User: The target is a barstar (barnase inhibitor) domain-containing protein from Bacillales: MNKIFIIDGEKFSDFKGFCKEFSNVVLSGKHEWNGNLDAFNDILYGGFGNIESGEEYTIIWRNSVKSKRDLGYEETIIKLNEILKNCHPTNKERVIQEIRDAKMNKGSTIFDWIEEIILDNEI
The starting binder is a nanobody: QWQLVESGGGLVQAGGSLRLSCTASGFTFSAYQMGWYRQTAGNEREWVAFIHDDGDTFYADSVKGRFTISRDNAKNTVYLQMNSLKPEDTAVYYCAALWRFYSGLSWGQGTPVTVSS

Predicted structure:
């Protein structure tokens, strides 16, 4: 029987809150995930926290309709501005364009990125 | 796991040319940005050239006009064509893959290049 992790969208209303809830549920509070999306992918790949490398698990995201609203374009713009400050110089123009797109409600949101990463690691 | 394997380094006379290759495995190569760094003894690695997933290329000022980065997504390979080499280009050259969300790099083992005067 594989592990089941339940993430409840009623327990948080922004990206910082999601990071805390994920850390509590999936990492059992032993590690704090700070919202680095590349680290998130590594965590879900396994060998870290409560997930062993190659281990089967299921993530159930309850109240995800609320989370899709909470982690929408406003939160995405905040994250992209953080990335812009620290990204590789060759990516600054690309990140600026992603910010412009998010301001027009276009492109992927943080919710979409998180969901995609979760689905990419379901094998 | 991720693997980045460089080849093509060696000894060359000033003014000469070398072509470095880096073959990648363990990830969807076409979705990642790839680049080359170099390191001389006692110094930090410095950025040389980058190629984005859409094909856009970027170069450090010290190599513009002399170096060309390219990629072959069918072969999971990135190349660095180095022309008009100078002794100051002597370094260990590292292939790098930029993490999808811009937070870091993964490195190859490096390939040494020596340019003699």
């Amino acid at each position: 029987m594989n592990k089941i992790f339940i993430i409840d969208g009623e327990k948080f209303s922004d990206f910082k809150g999601f990071c805390k809830e994920f850390s509590n549920v999936v990492l059992s509070g032993k590690h704090e995930w700070n919202g680095n999306l590349d680290a998130f992918n590594d965590i879900l790949y396994g060998g870290f926290g409560n997930i062993e490398s190659g281990e089967e698990y299921t993530i159930i995201w309850r109240n995800s309709v609320k989370s899709k609203r909470d982690l929408g374009y406003e939160e995405t713009i905040i994250k992209l501005n953080e990335i812009l400050k620290n990204c590789h110089p060759t990516n600054k123009e690309r990140v600026i364009q992603e910010i412009r797109d998010a301001k027009m409600n276009k492109g992927s949101t943080i919710f979409d990125w998180i969901e995609e990463i979760i689905l990419d690691n379901e094998i | 796991q991720w693997q980045l394997v460089e080849s093509g380094g060696g000894l060359v006379q000033a003014g000469g040319s070398l072509r470095l290759s880096c073959t990648a495995s363990g990830f969807t190569f076409s979705a990642y940005q790839m680049g080359w760094y170099r390191q001389t003894a006692g110094n930090e690695r410095e950025w040389v050239a980058f190629i984005h997933d859409d094909g856009d290329t970027f170069y450090a000022d010290s190599v513009k006009g002399r170096f060309t980065i390219s990629r072959d997504n069918a072969k999971n390979t990135v190349y660095l064509q180095m022309n008009s080499l100078k002794p100051e280009d002597t370094a260990v050259y590292y292939c790098a893959a930029l993490w999808r969300f811009y937070s870091g790099l993964s490195w190859g083992q490096g390939t040494p290049v020596t340019v003699s005067s």
What is the site like?

Reply: It is mostly helical, mixing acidic target residues such as Asp38 and Glu116 with hydrophobic ones such as Leu37 and Trp113. The starting nanobody has no reliable placement on it. All structures and outcomes here are computed, not measured. Numbering runs sequentially along each chain, without an antibody scheme.

User: How does H52R in the binder's CDR2 change binding?

Reply: It erodes predicted binding. Neither version is placed reliably, so contacts cannot explain why. The starting design remains the baseline, the best so far, on which each candidate is built.

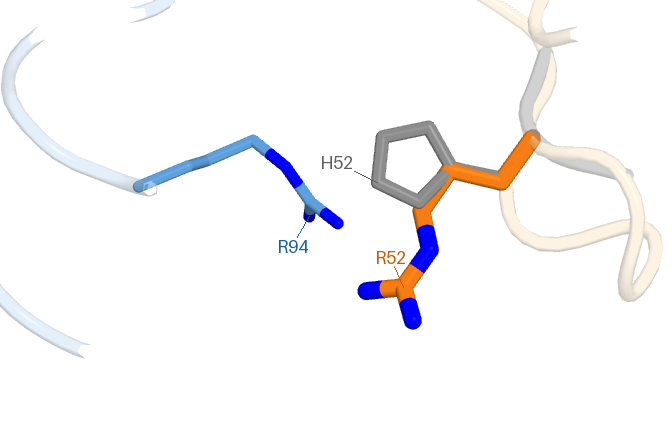
H52R near target Arg94, with the old binder laid onto the new pose, the old side chain gray, the new one orange and target residues blue. The close-ups each come from a single predicted structure, whose polar contacts are dashed; the description keeps to bonds found in a majority of the models.

User: Are L98V and Y102V in CDR3 likely to harm binding?

Reply: Yes, they are predicted to be harmful. Both shrink a side chain, but the binding position is still uncertain and offers no explanation. The baseline stays.

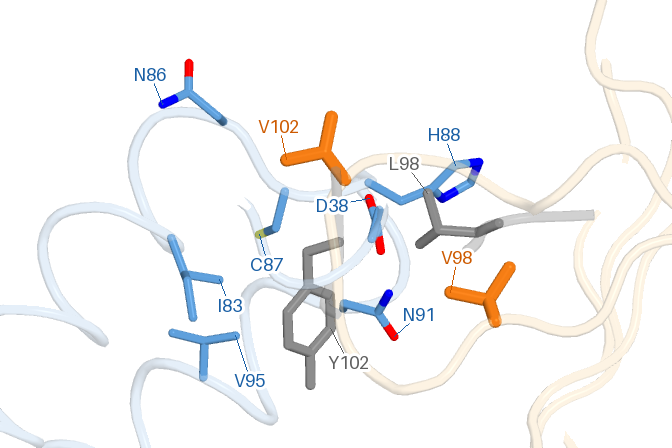
L98V and Y102V with target Asp38, Ile83, His88 and Asn91.

User: What verdict would you give F27N in CDR1 with L98Q and F101P in CDR3?

Reply: Favourable; predicted binding rises sharply, and the nanobody now has a defined position. Its Asn27 rests against target Tyr45 and hydrogen-bonds to target Asn121. Binder Pro101 lies against target Asn91 and Arg94, while binder Gln98 just grazes target His88 and Asn91. Shedding bulky hydrophobic groups may suit these largely polar surroundings, though no single replacement can take the credit. All three enter the baseline.

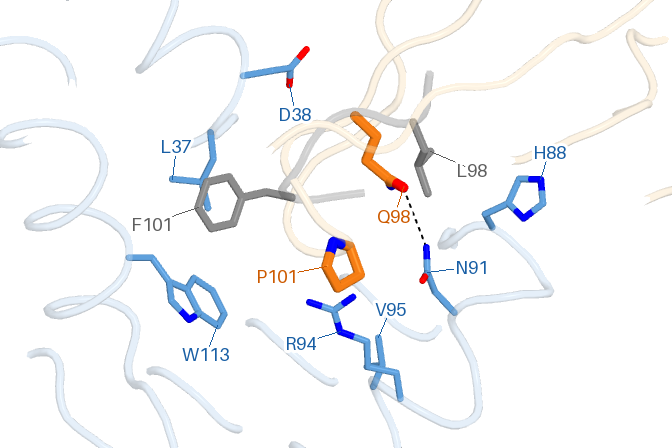
F101P and L98Q with target His88, Asn91 and Arg94.

User: How does S103L in CDR3 change binding?

Reply: It greatly erodes predicted binding. Binder Ser103 fits against target Leu37 and Asp38, hydrogen-bonding to the latter. Leucine touches both and reaches target Asn41, but its side chain cannot make that bond. Binder Trp2, Asn27 and Thr28 also lose hydrogen bonds to the target, suggesting that the bulk shifts the whole fit. Serine stays.

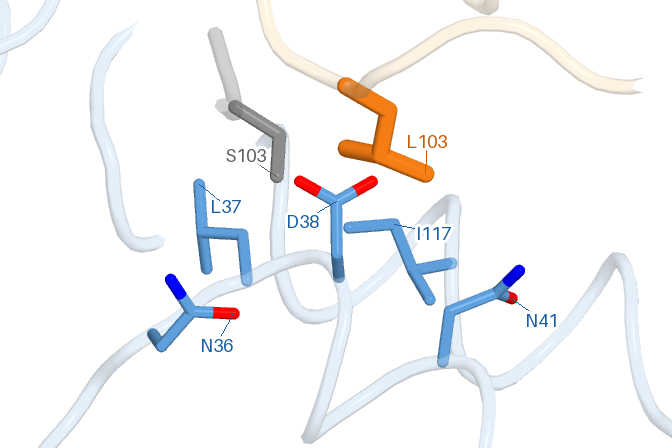
S103L with target Leu37, Asp38 and Asn41.

User: Is H52R together with P101I likely to be harmful?

Reply: Yes, very harmful in the prediction. In the baseline, His52 hydrogen-bonds to target Thr90 and Asn91, and Pro101 meets target Asn91 and Arg94. The candidate has no dependable placement, so the damage cannot be divided between the replacements. It is set aside.

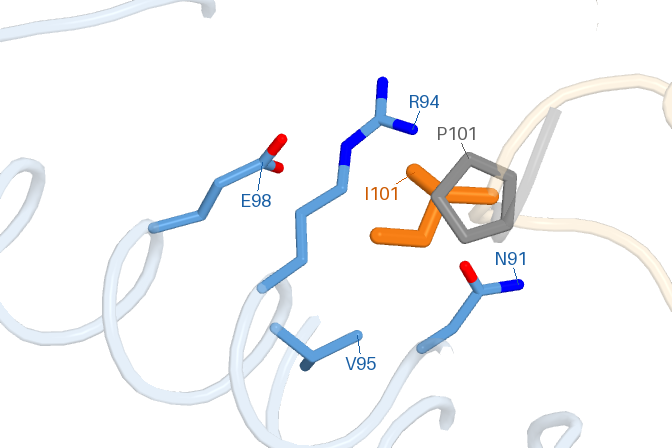
P101I with target Asn91, Arg94, Val95 and Glu98.

User: What is your verdict on P101I with G104V, both in CDR3?

Reply: Favourable; modelled binding goes up. Binder Ile101 keeps proline's contacts with target Asn91 and Arg94 and extends to target Glu98. Binder Val104, like the glycine, only brushes target Asn36 and Asp38. Elsewhere, binder Tyr102 gains a hydrogen bond to target Ser108, while binder Ser103 leaves target Leu37 and binder Ser106 loses its bond to target Asp38. Isoleucine's longer reach may help, but it is not tested alone. Both replacements join the baseline.

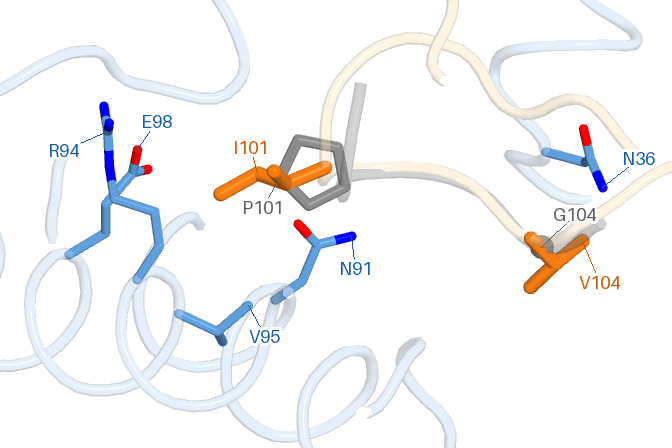
P101I and G104V with target Asn36, Asn91, Arg94 and Glu98.

User: Briefly, what does F50W in CDR2 do to binding?

Reply: It weakens predicted binding severely. Either ring lies against target His88. With tryptophan, binder Gln98 gains contacts with target Cys87, His88 and Asn91, but binder Gln1 and Trp2 lose their hold on target Asp42, as does binder Thr28 on target Asp120. The larger ring may tilt the nanobody toward one side of the site. The baseline keeps Phe50.

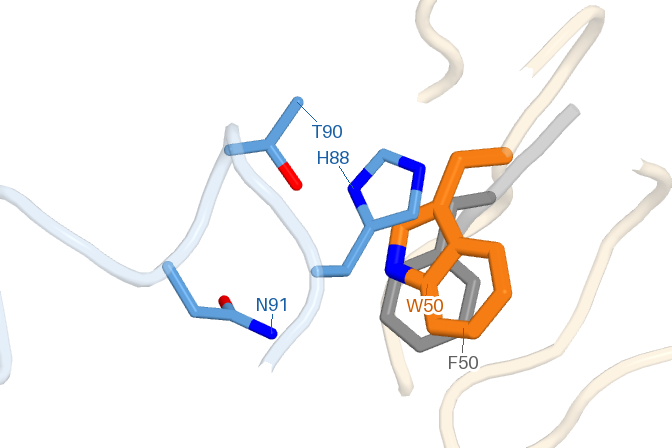
F50W with target His88, Thr90 and Asn91.

User: Is S103G likely to hurt binding?

Reply: No, it is predicted to help. Binder Ser103 hydrogen-bonds to target Asn36 and Asp38, whereas glycine hardly reaches Asp38. However, the backbone of binder Val104 now bonds to that aspartate. Since leucine fares badly here, a small, flexible residue plausibly lets the loop's backbone settle against the target. Gly103 is carried forward.

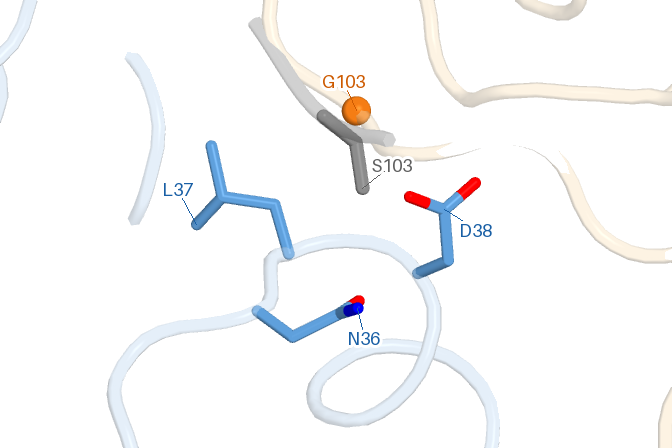
S103G with target Asn36, Leu37 and Asp38.

User: How would you judge T28L in CDR1 with W99I and R100Y in CDR3?

Reply: Unfavourable; computed binding falls steeply. In the baseline, Thr28 touches target Asp120, Arg100 forms a salt bridge with target Glu116, and Trp99 nestles among target Leu37, Trp113, Glu116 and Ile117. The candidate cannot be placed with confidence. Losing the broad ring or the positive charge could matter, but the effects are not separable. None is kept.

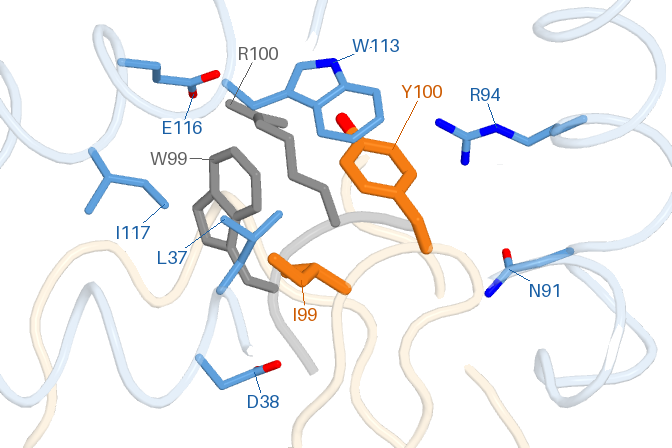
W99I and R100Y with target Leu37, Trp113, Glu116 and Ile117, the candidate laid onto the earlier design's pose.

User: How do Y32E in CDR1 and I101T change binding?

Reply: They erode predicted binding heavily. Binder Tyr32 hydrogen-bonds to target Asn41, and binder Ile101 lies along target Asn91, Arg94 and Glu98; after the replacements, no clear arrangement emerges. Glutamate may be repelled by this acidic site, and threonine offers less nonpolar surface, so either could contribute. The baseline is unchanged.

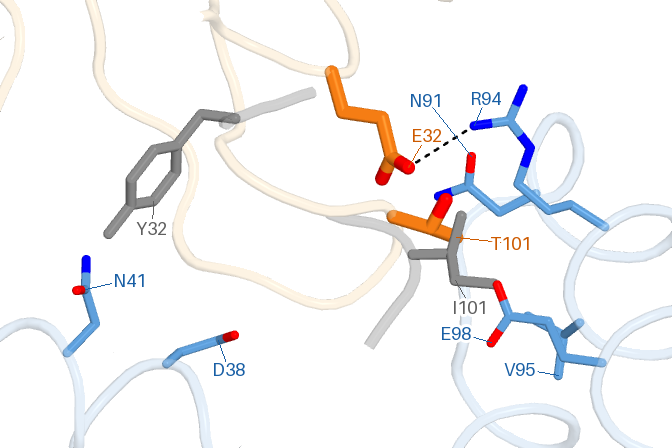
Y32E and I101T with target Asp38, Asn41, Arg94 and Glu98.

User: Is H52R alone likely to harm the present baseline?

Reply: Yes, the expected harm is large. Histidine's hydrogen bonds to target Thr90 and Asn91 give way to a bond to the Thr90 backbone, and the arginine presses against target Arg94. Lost polar pairing and neighbouring positive charges probably both count against it. The binder keeps His52.

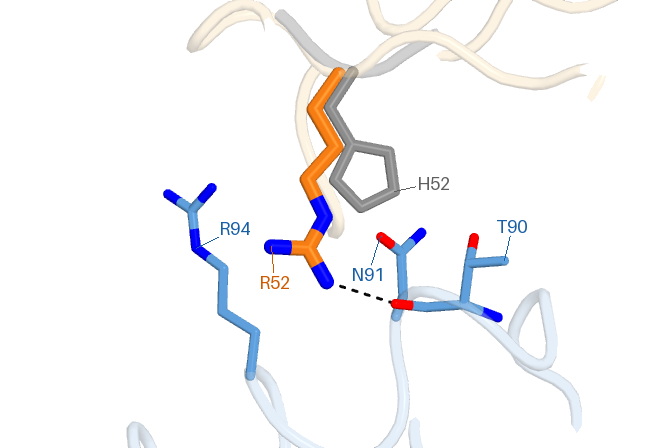
H52R with target Thr90, Asn91 and Arg94.

User: What verdict goes to T28S, F58Y and Y102F, one in each CDR?

Reply: Unfavourable; predicted binding drops a long way. Binder Tyr102 sits among target Leu80, Ile83, Glu98 and Trp113, hydrogen-bonding to target Glu98 and Ser108. Phenylalanine keeps the hydrophobic neighbours and adds target Leu37, but loses those bonds. Binder Ser28 only skims target Asp120, where threonine packs, and either ring at binder position 58 meets target Thr90. The missing hydroxyl at 102 is a plausible cause, though not an isolated one. The baseline stands.

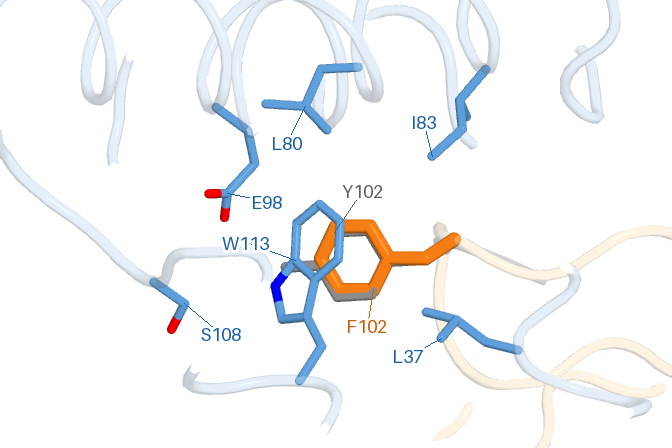
Y102F with target Leu80, Ile83, Glu98, Ser108 and Trp113.

User: What do N27F, Q98K and G103S do to binding?

Reply: They sharply reduce modelled binding. The baseline's Asn27 hydrogen-bonds to target Asn41 and Asn121, which a phenylalanine side chain cannot do. Binder Gln98 and Gly103 make only glancing contact, although serine at 103 has already proved the poorer option in the predictions. With no trustworthy placement for the candidate, each replacement's share is unknown. All are dropped.

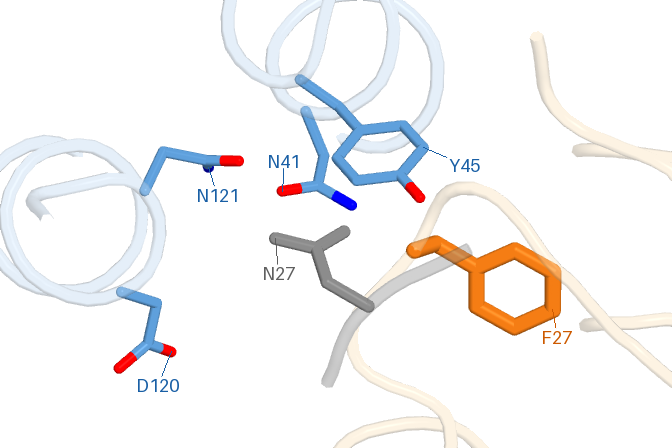
N27F with target Asn41, Tyr45 and Asn121, the candidate laid onto the earlier design's pose.

User: Are F50H and R100H likely to be harmful?

Reply: Yes, predicted binding declines. Binder His50 still meets target His88, but the binder's framework Tyr37 stops packing there. At binder position 100, the salt bridge to target Glu116 becomes a hydrogen bond. Histidine is shorter than arginine and mostly uncharged, so it may be a weaker partner, though either replacement could be responsible. Neither is adopted.

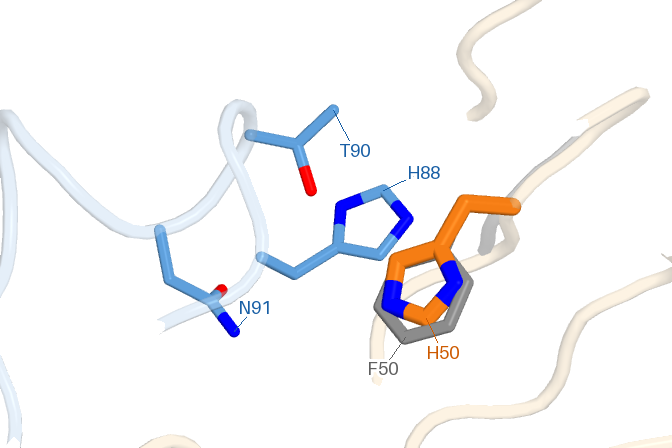
F50H with target His88, Thr90 and Asn91.

User: What is the verdict on Y102A?

Reply: Unfavourable; computed binding goes far down. Alanine touches target Leu37 and Trp113, but gives up tyrosine's packing with target Leu80, Ile83 and Glu98 and its bonds to target Glu98 and Ser108. Binder Trp99 also loses contact with target Glu116, while binder His52 gains some with target Asn91. This single replacement suggests that the pocket needs filling by a large side chain. Tyrosine stays.

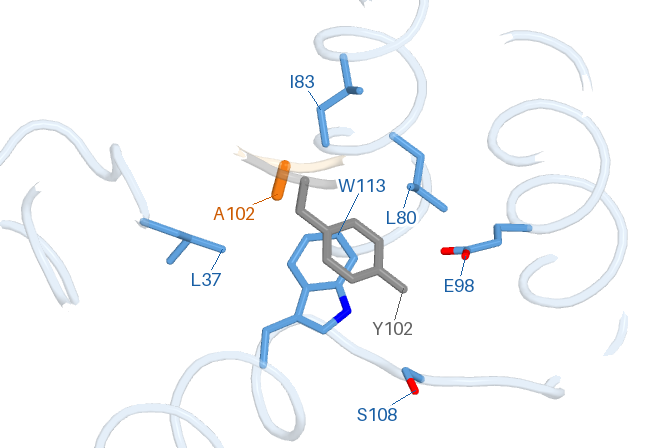
Y102A with target Leu37, Leu80, Ile83, Glu98 and Trp113.

User: How do Q98L and R100N change binding?

Reply: They erode predicted binding greatly. Asparagine lacks the charge behind binder Arg100's salt bridge with target Glu116, and leucine removes a polar group lying loosely near target Asp38, His88 and Asn91. The candidate's position is unresolved, so both explanations remain conjecture. The baseline holds.

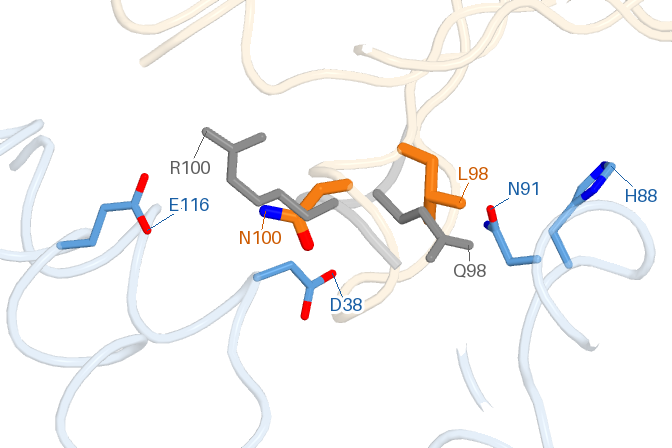
Q98L and R100N with target Asp38, His88, Asn91 and Glu116.

User: Is H52Y likely to harm binding?

Reply: Yes, it is predicted to be very harmful. Like histidine, tyrosine hydrogen-bonds to target Thr90 and Asn91, and it adds bonds to their backbone and packing against target Arg94. These contacts do not explain the loss. Since arginine also reaches Arg94 and fares poorly, longer side chains may fit less well here. Histidine is retained.

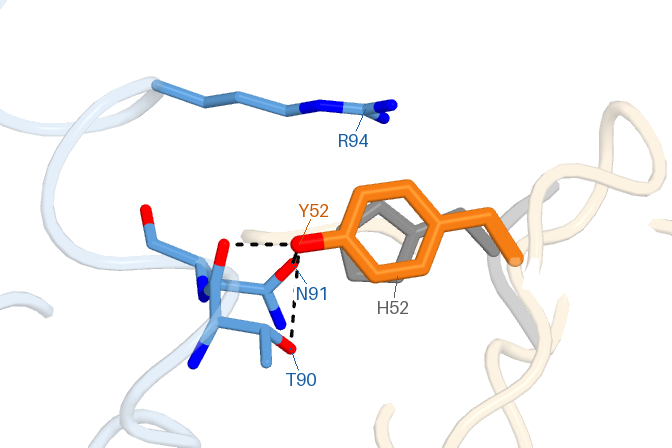
H52Y with target Thr90, Asn91 and Arg94.

User: Which design comes out best overall?

Reply: The baseline reached with S103G, which is predicted to bind far better than the start. Relative to the starting sequence, it carries F27N, L98Q, F101I, S103G and G104V: QWQLVESGGGLVQAGGSLRLSCTASGNTFSAYQMGWYRQTAGNEREWVAFIHDDGDTFYADSVKGRFTISRDNAKNTVYLQMNSLKPEDTAVYYCAAQWRIYGVLSWGQGTPVTVSS

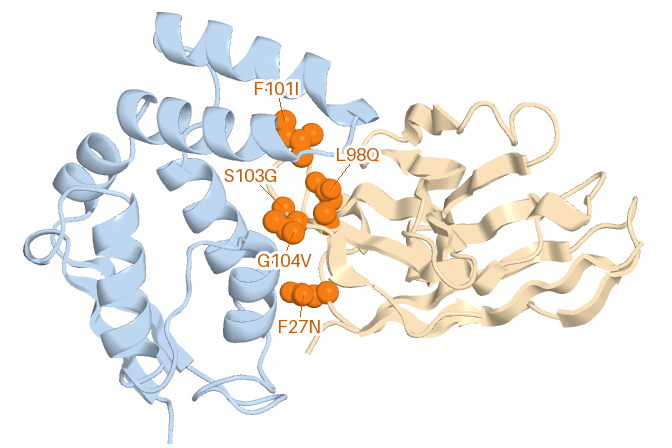
The whole final complex, with the target pale blue, the binder pale orange and side chains that differ from the start as orange spheres.

User: What does this target want from a binder?

Reply: The predictions favour an interface built around CDR3. Binder Trp99 and Tyr102 set large rings against the hydrophobic surface around target Trp113, with the tyrosine also bonding to target Glu98 and Ser108. Binder Arg100 supplies a positive charge for target Glu116, and binder Ile101 lays a nonpolar side chain along the helix bearing target Arg94. Glycine is preferred at binder position 103, apparently so that the neighbouring backbone can reach target Asp38.

Around that core, they favour hydrogen-bonding residues at binder Asn27 and Tyr32 for target Asn41, a compact His52 for target Thr90 and Asn91, and a moderately sized ring, Phe50, against target His88. Support is firmest at binder positions 50, 52, 102 and 103, where replacements are tested singly; the rest relies on grouped changes and modelled contacts.

The predictions argue against extra bulk at binder positions 50, 52 and 103, a positive charge beside target Arg94, and stripping CDR3 of its aromatic rings or its salt bridge.